# Designing a minibinder for bacterial quercetin 2,3-dioxygenase

This site on bacterial quercetin 2,3-dioxygenase poses a problem of mixed chemistry. Its strands and loops place greasy side chains among polar and positively charged ones, so a binder must cover the former without leaving the latter short of water or hydrogen-bonding partners. All structures and binding effects here are computed, and none comes from an experiment.

Target sequence: MNKDFVLRAHDRGFEKFLSTGEASSYIAGHPEGMVTRHSSFNFGAYQSGIPGFGRIRVFGEEVFSGTGSGYNMHRHHDFIICAFVLAGTLTHVNTVGNIDQLGPNDFYAFSAGSGGKHSELNLASTDMQVLYLWLLPDRLLTPPSYTRSHFDASTRRNQLTQLVGNADGALRISQDVSVSRLVADQAMHLQYTPKSNRHGVYVFMLDGEASVDDITLARRDSRGVWGDRPITIQTDGEGADLLIIETIQ

Starting binder sequence: MSLPEKELIEEIISLAKKEGYNKFAVVVVKREKPKDVETKITGDVEKFADIAKGIAEFLKKNGLKALVSIKEVDGSLNIIVILKHHVLLLIFEK

Computed backbone of the complex, before any changes:
Amino acid sequence: MNKDFVLRAHDRGFEKFLSTGEASSYIAGHPEGMVTRHSSFNFGAYQSGIPGFGRIRVFGEEVFSGTGSGYNMHRHHDFIICAFVLAGTLTHVNTVGNIDQLGPNDFYAFSAGSGGKHSELNLASTDMQVLYLWLLPDRLLTPPSYTRSHFDASTRRNQLTQLVGNADGALRISQDVSVSRLVADQAMHLQYTPKSNRHGVYVFMLDGEASVDDITLARRDSRGVWGDRPITIQTDGEGADLLIIETIQ
Amino acid sequence: MSLPEKELIEEIISLAKKEGYNKFAVVVVKREKPKDVETKITGDVEKFADIAKGIAEFLKKNGLKALVSIKEVDGSLNIIVILKHHVLLLIFEK
Repeated sequence: MNKDFVLRAHDRGFEKFLSTGEASSYIAGHPEGMVTRHSSFNFGAYQSGIPGFGRIRVFGEEVFSGTGSGYNMHRHHDFIICAFVLAGTLTHVNTVGNIDQLGPNDFYAFSAGSGGKHSELNLASTDMQVLYLWLLPDRLLTPPSYTRSHFDASTRRNQLTQLVGNADGALRISQDVSVSRLVADQAMHLQYTPKSNRHGVYVFMLDGEASVDDITLARRDSRGVWGDRPITIQTDGEGADLLIIETIQ
Repeated sequence: MSLPEKELIEEIISLAKKEGYNKFAVVVVKREKPKDVETKITGDVEKFADIAKGIAEFLKKNGLKALVSIKEVDGSLNIIVILKHHVLLLIFEK
């Protein structure tokens, strides 16, 4: 049974907490630290929404405000964690040997596998904004791994670019999921065909407007479509920046 | 000669040894240009003593009027030192 949904930006879960270490040992920063989070699916204290979509368990937009805000080193296993930096600089440290600074349009995939840790911090005075995507893996107990890349919006405008998946140049992960980005400044008519009727598509608007099968999505709106048909994405030339996440169900 | 910065670094070394931490990472950035990493050093915890004096001198030069956070989480020791123009991140692992 297919069950499409529309999630408007203001209907996402919302949390705001001090990033001072007082809430838990996992929380970094002090004294000006603050984290805000908007969750598309259930996560943390937000448990009254949609539990997930296909292999997606977390899709959250977070803003780290104040120097030192974010998360101290903490353990994960199994989950594949992708991060897409939208503004500022994310400092990422992990137990597979990486110390990394990611700026706007940088992204990573961290597969925790049999066990790995990471720290996610804003070490700057200005805000850092990131999208987090947590995926169930297709296999357990894999070696932990980390890969990163950069999306060059200036050379990829008005065309769909796969960031995560099996396409050349995309970050590969151990799950039947792909993440693609479109930054459009032209009117476009795009047909997106899922790989099979067992794949669904989640479209999330980073900015601007686009229509997905006659449903207009504005900034931070999203739509999940269960995949037994192509979906039509249309832009009007006034600007659209969006992610298309295809996931096996 | 005993300085507050040296005492902080010695406390960190003592804690790391007492709790069995093996590895460390140190990152120093300017708060206005965090992608321009000034210092990035990793190694076994025994080698941390080789750089500890330099870290203490850096803190003295830049003033220890900073906010210091020390948190142990999931077998990792996390230390953030926020100075006027810099941030020092120290992480120790078992």

The 94-residue binder meets the site with a five-stranded sheet and its loops. Each round mutates the incumbent, meaning the best design so far, and is compared with it.

## The loops and the second strand

Round 1: What does Arg31Ile + Lys35Arg + Asp74Gln do?

Result: It underperforms badly in silico and is discarded. In the starting binder's loops, Arg31 hydrogen-bonds to the target's Thr67 and Ser125, Lys35 pairs with its Asp106, and Asp74 engages its Arg75 and Lys117. Isoleucine cannot make arginine's side-chain hydrogen bonds, but the variant has no reliable modelled position, so the cause stays open.

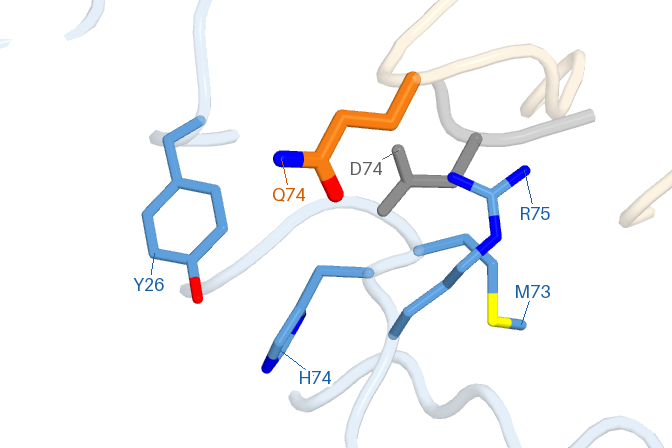
Asp74Gln near the target's Tyr26, Met73, His74 and Arg75, with the old side chain gray, the new one orange and target residues blue. Each close-up shows one of several predicted models, with close polar atoms joined by dashes; the text counts only contacts that most of the models share.

Round 2: How does Lys17Glu + Thr42Phe + His86Tyr fare?

Result: The trio is predicted to strengthen binding and is carried forward as the incumbent. On strand 2, Thr42 only grazes the target's Ile99, whereas Phe42 lies against its Gly29, His30 and Pro31, a loop whose flat surfaces suit an aromatic ring. Binder Val27 meanwhile leaves target Ile99, and binder Arg31 leaves target Thr67. Positions 17 (first helix) and 86 (strand 5) make no lasting contact before or after, making Phe42 a plausible but unproven source of the gain.

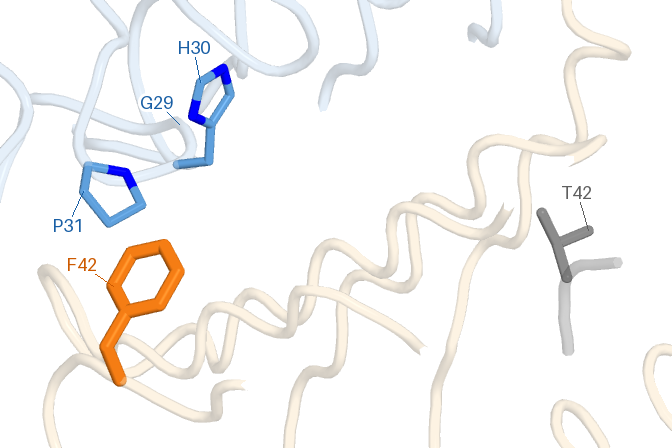
Thr42Phe beside the target's Gly29, His30 and Pro31, with the old binder laid onto the new pose.

## Around position 74 and across the sheet

Round 3: What happens with Asp74Leu?

Result: Predicted binding is about unchanged, and Asp74 stays. Leucine gives up aspartate's packing against the target's His74 and Arg75 and its hydrogen bond to the Arg75 backbone. The binder's own backbone still bonds to target Lys117, which may matter more than the side chain.

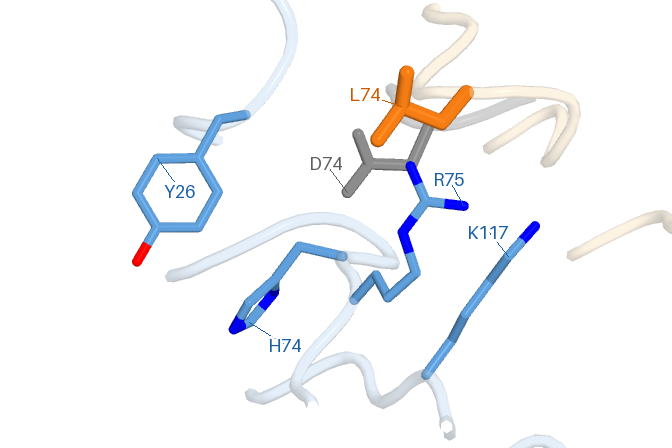
Asp74Leu among the target's Tyr26, His74, Arg75 and Lys117.

Round 4: What comes of Ile91Tyr?

Result: It ties with the incumbent in silico and is not kept. On strand 5, tyrosine preserves isoleucine's packing against the target's Met73 and Val93 and adds a hydrogen bond to its Ser119. That bond may merely replace one to water.

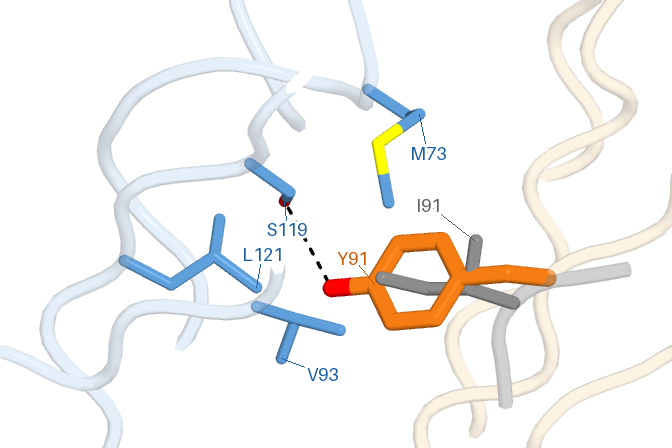
Ile91Tyr with the target's Met73, Val93, Ser119 and Leu121.

Round 5: How does Asp74Phe compare?

Result: Predicted binding again holds level, so the incumbent stands. Like leucine, phenylalanine loses the contacts with target His74 and Arg75 but retains the backbone bond to target Lys117. A negative charge appears dispensable here.

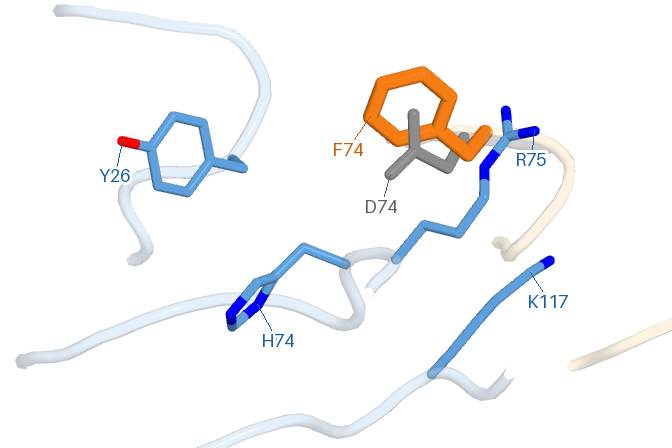
Asp74Phe near the target's Tyr26, His74, Arg75 and Lys117.

Round 6: What is the effect of Phe42Trp?

Result: It performs much like the incumbent in silico, and Phe42 remains. The larger ring keeps the target's Pro31 but trades its Gly29 and His30 for Gly21, apparently shifting the coverage without improving it.

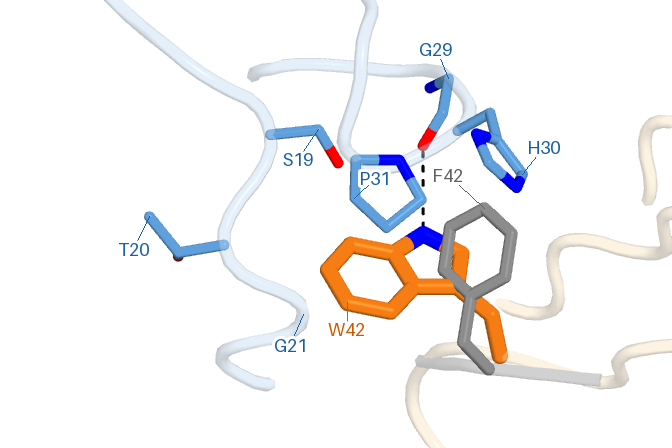
Phe42Trp beside the target's Ser19 to Gly21 and Gly29 to Pro31.

Round 7: Where does Val29Leu + Asp74Gln + Ser76Tyr lead?

Result: This set is predicted to weaken binding sharply and is dropped. In the incumbent, Val29 on strand 1 touches target Leu123, while Ser76 on strand 4 rests on target Met73 and hydrogen-bonds to target Lys117. Larger replacements could crowd both spots, though no dependable pose confirms it. Gln74 also appears in round 1, but is never tested alone.

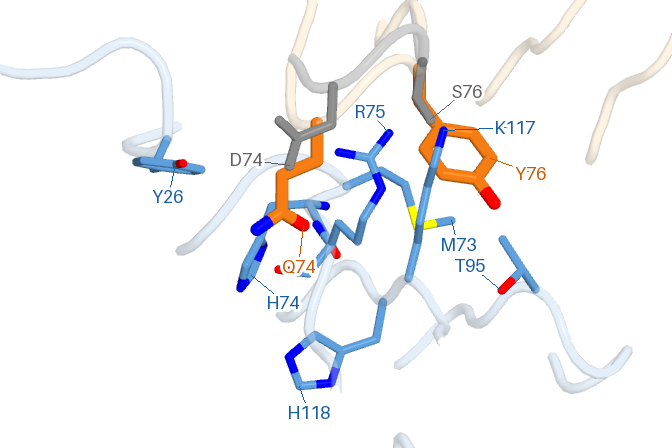
Asp74Gln + Ser76Tyr laid onto the earlier design's pose, near the target's Tyr26, Met73, His74, Arg75 and Lys117.

## The face and edges of the sheet

Round 8: What does Val27Thr + Phe42Tyr + Asn78His change?

Result: The variant underperforms by a wide margin in silico and is set aside. It adds hydroxyls where Val27 (strand 1) meets target Thr91 and Phe42 meets the target loop around His30. It also replaces Asn78 (strand 4), which hydrogen-bonds to the target's Met73 backbone. With the new pose uncertain, the contacts cannot assign blame.

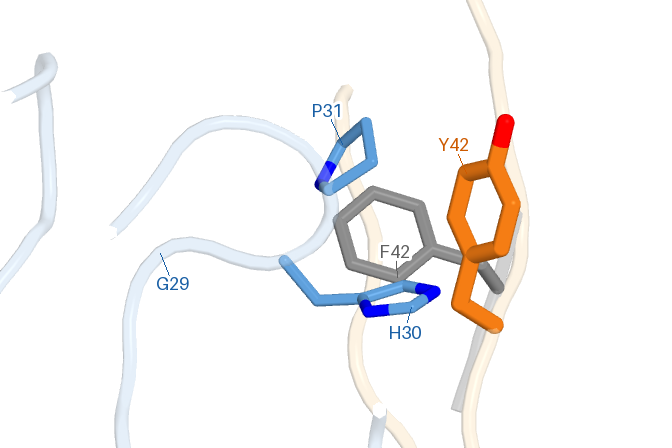
Phe42Tyr near the target's Gly29, His30 and Pro31.

Round 9: How does the binder respond to Lys40Phe + Lys71Arg + Glu93Pro?

Result: Predicted binding weakens greatly, and none is retained. Beforehand, Lys40 (strand 2) touches target Pro31, Lys71 (strand 3) bonds to the target's Ile27 backbone, and Glu93 (strand 5) forms a salt bridge with target Lys117. Proline removes that charge and could distort the strand, a conjecture because the variant cannot be confidently placed.

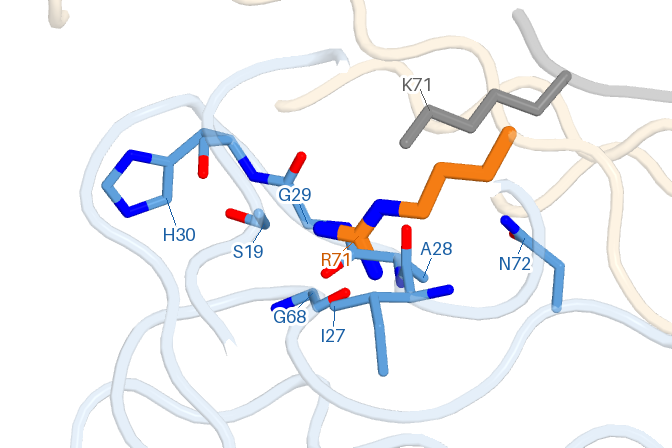
Lys71Arg laid onto the earlier design's pose, near the target's Ile27 to His30 and Asn72.

Round 10: What follows from Lys40Asn + Ile82Thr + Val87Glu?

Result: The combination heavily underperforms the incumbent in silico and is discarded. Asn40 only brushes target Pro31. Thr82 (strand 4) keeps isoleucine's contacts with target His30 and Thr67, adding a hydrogen bond to the histidine. Glu87 (strand 5) takes valine's place against target Thr67 and Leu123, where stripping water from a charge is probably costly.

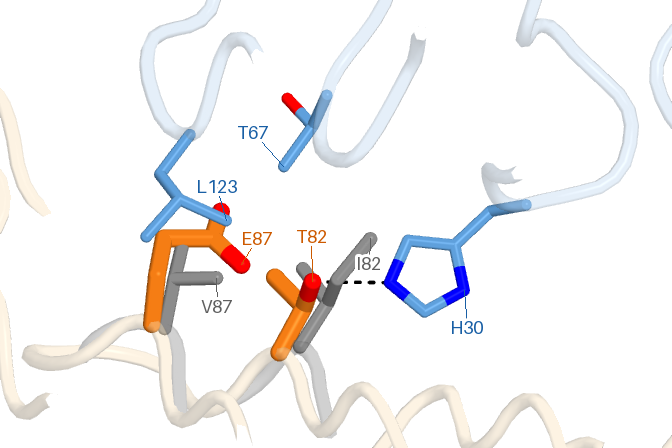
Val87Glu + Ile82Thr against the target's His30, Thr67 and Leu123.

Round 11: What about Ala25Ser + Val26Met + Leu89Ile?

Result: These mutations are predicted to weaken binding substantially and are left behind. On strand 1, position 25 still touches target Ile99 and position 26 still skims it. On strand 5, position 89 stays against target Leu121 and Leu123. Those contacts explain little, but binder Phe42 loses the target's Gly29 to Pro31 while binder Arg31 regains target Thr67, suggesting that the binder shifts.

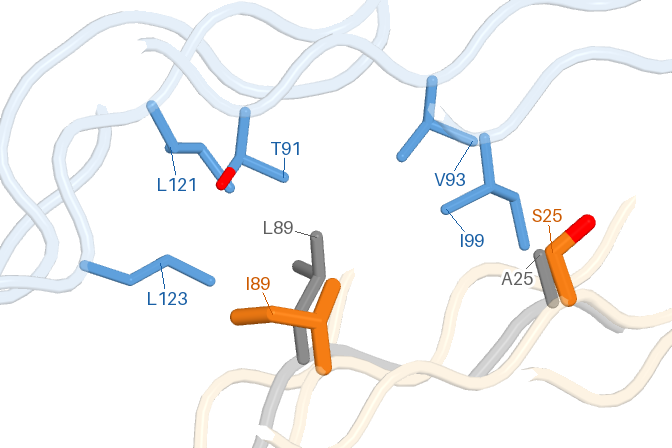
Leu89Ile + Ala25Ser with the target's Thr91, Val93, Ile99, Leu121 and Leu123.

Round 12: How does Phe42His + Val87Ile + Leu89Arg perform?

Result: It underperforms severely in silico, leaving the incumbent in place. His42 makes the ring facing target Pro31 more polar, Ile87 adds bulk by target Leu123, and Arg89 brings a charge where leucine meets target Leu121 and Leu123. That charge is a reasonable suspect, although no trustworthy pose emerges.

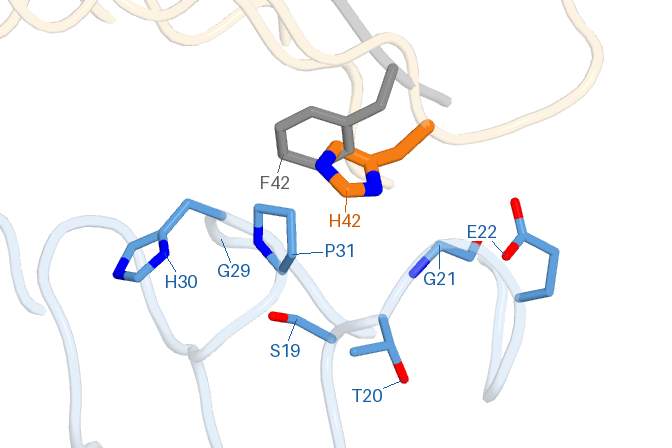
Phe42His laid onto the earlier design's pose, near the target's Ser19 to Glu22 and Gly29 to Pro31.

## The strands flanking position 74, and strand 1

Round 13: What does Val73Leu + Asp74Gly + Asn78Gln bring?

Result: Binding is predicted to weaken markedly, so these go no further. On strand 3, Leu73 loses valine's contacts with target Ser25, Tyr26 and His74, touching target Asn72 and Met73. Gly74 keeps only the backbone bond to target Lys117, while Gln78 adds hydrogen bonds to target Asn72 and Ser119. Binder Ile80 also leaves target Leu121, and Phe42 loses contacts, so lost packing may outweigh the new bonds.

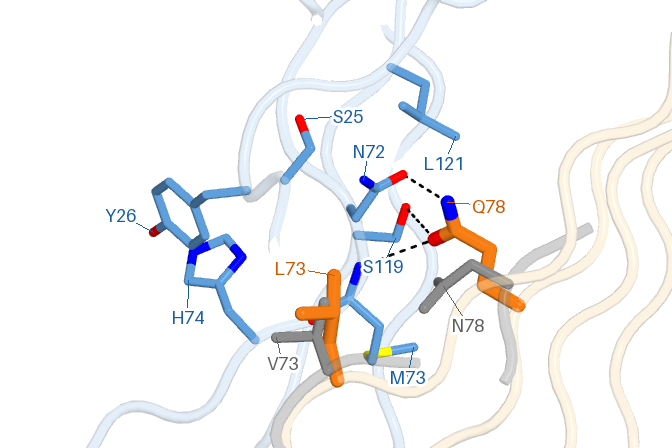
Val73Leu + Asn78Gln among the target's Ser25, Tyr26, Asn72, Met73, His74 and Ser119.

Round 14: How does Phe42Leu + Asp74Glu + Ile80Thr turn out?

Result: It falls far below the incumbent in silico and is not adopted. Glu74 gains a salt bridge with target Arg75, but Leu42 scarcely reaches target Pro31, and Thr80 (strand 4) loses isoleucine's hold on target Leu121. The charge pair seems unable to offset the reduced nonpolar contact.

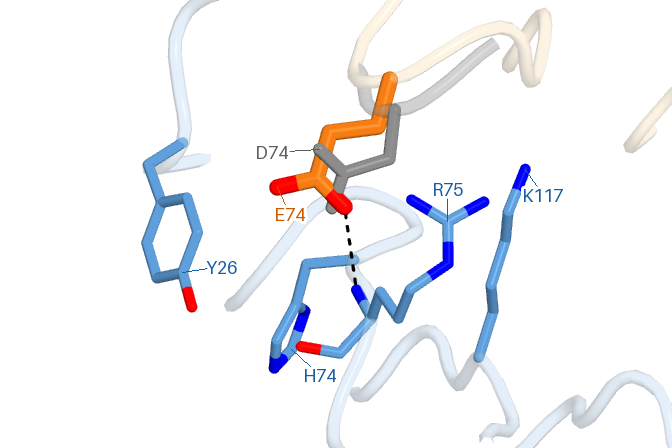
Asp74Glu near the target's Tyr26, His74, Arg75 and Lys117.

Round 15: What does Phe24Ile do?

Result: It outperforms the incumbent in silico and is kept. On strand 1, Phe24 has no lasting target contact, and Ile24 only lightly touches target Met73, Asn94 and Ile99. Neighboring binder Ala25 gains target Val93, while Phe42 loses target His30. Isoleucine suits strands and may help the sheet settle, but these small changes do not fully explain the gain.

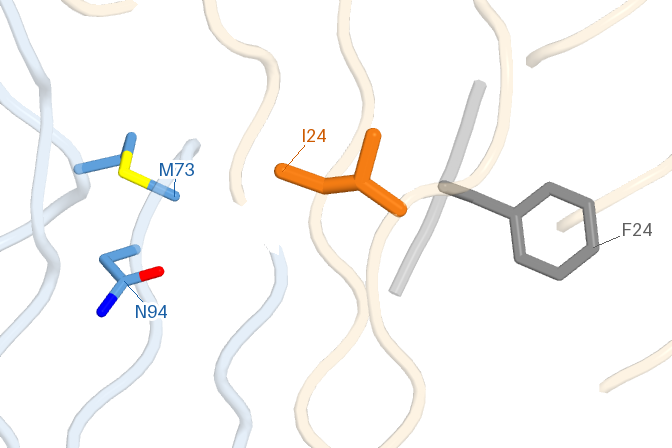
Phe24Ile near the target's Met73 and Asn94.

## What the target wants

The best design carries Lys17Glu + Phe24Ile + Thr42Phe + His86Tyr. It far outperforms the starting binder in silico, with a confidently modelled interface.

Final binder sequence: MSLPEKELIEEIISLAEKEGYNKIAVVVVKREKPKDVETKIFGDVEKFADIAKGIAEFLKKNGLKALVSIKEVDGSLNIIVILKHYVLLLIFEK

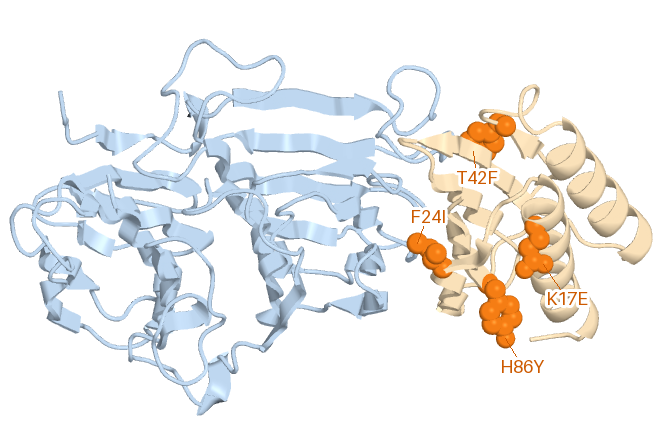
The final complex, with the target pale blue, the binder pale orange and side chains that differ from the start as orange spheres.

The predictions favor a nonpolar sheet face, with binder Ala25, Val27, Val29, Ile80, Val87, Leu89 and Ile91 covering the target's Met73, Val93, Ile99, Leu121 and Leu123, and binder Val73 against target Tyr26. They prefer isoleucine to phenylalanine at binder position 24, and accept phenylalanine or tryptophan at 42, near the target's Gly29 to Pro31.

On the polar side, the best model keeps binder Asn78 bonded to the target's Met73 backbone, and binder Ser76, Glu93 and the backbone of 74 engaged with target Lys117. The side chain at 74 can be aspartate, leucine or phenylalanine with little predicted difference.

Though these mutations are only tested in groups, the predictions argue against charges at binder positions 87 and 89, proline at 93, and trading snug packing for extra hydrogen bonds or salt bridges.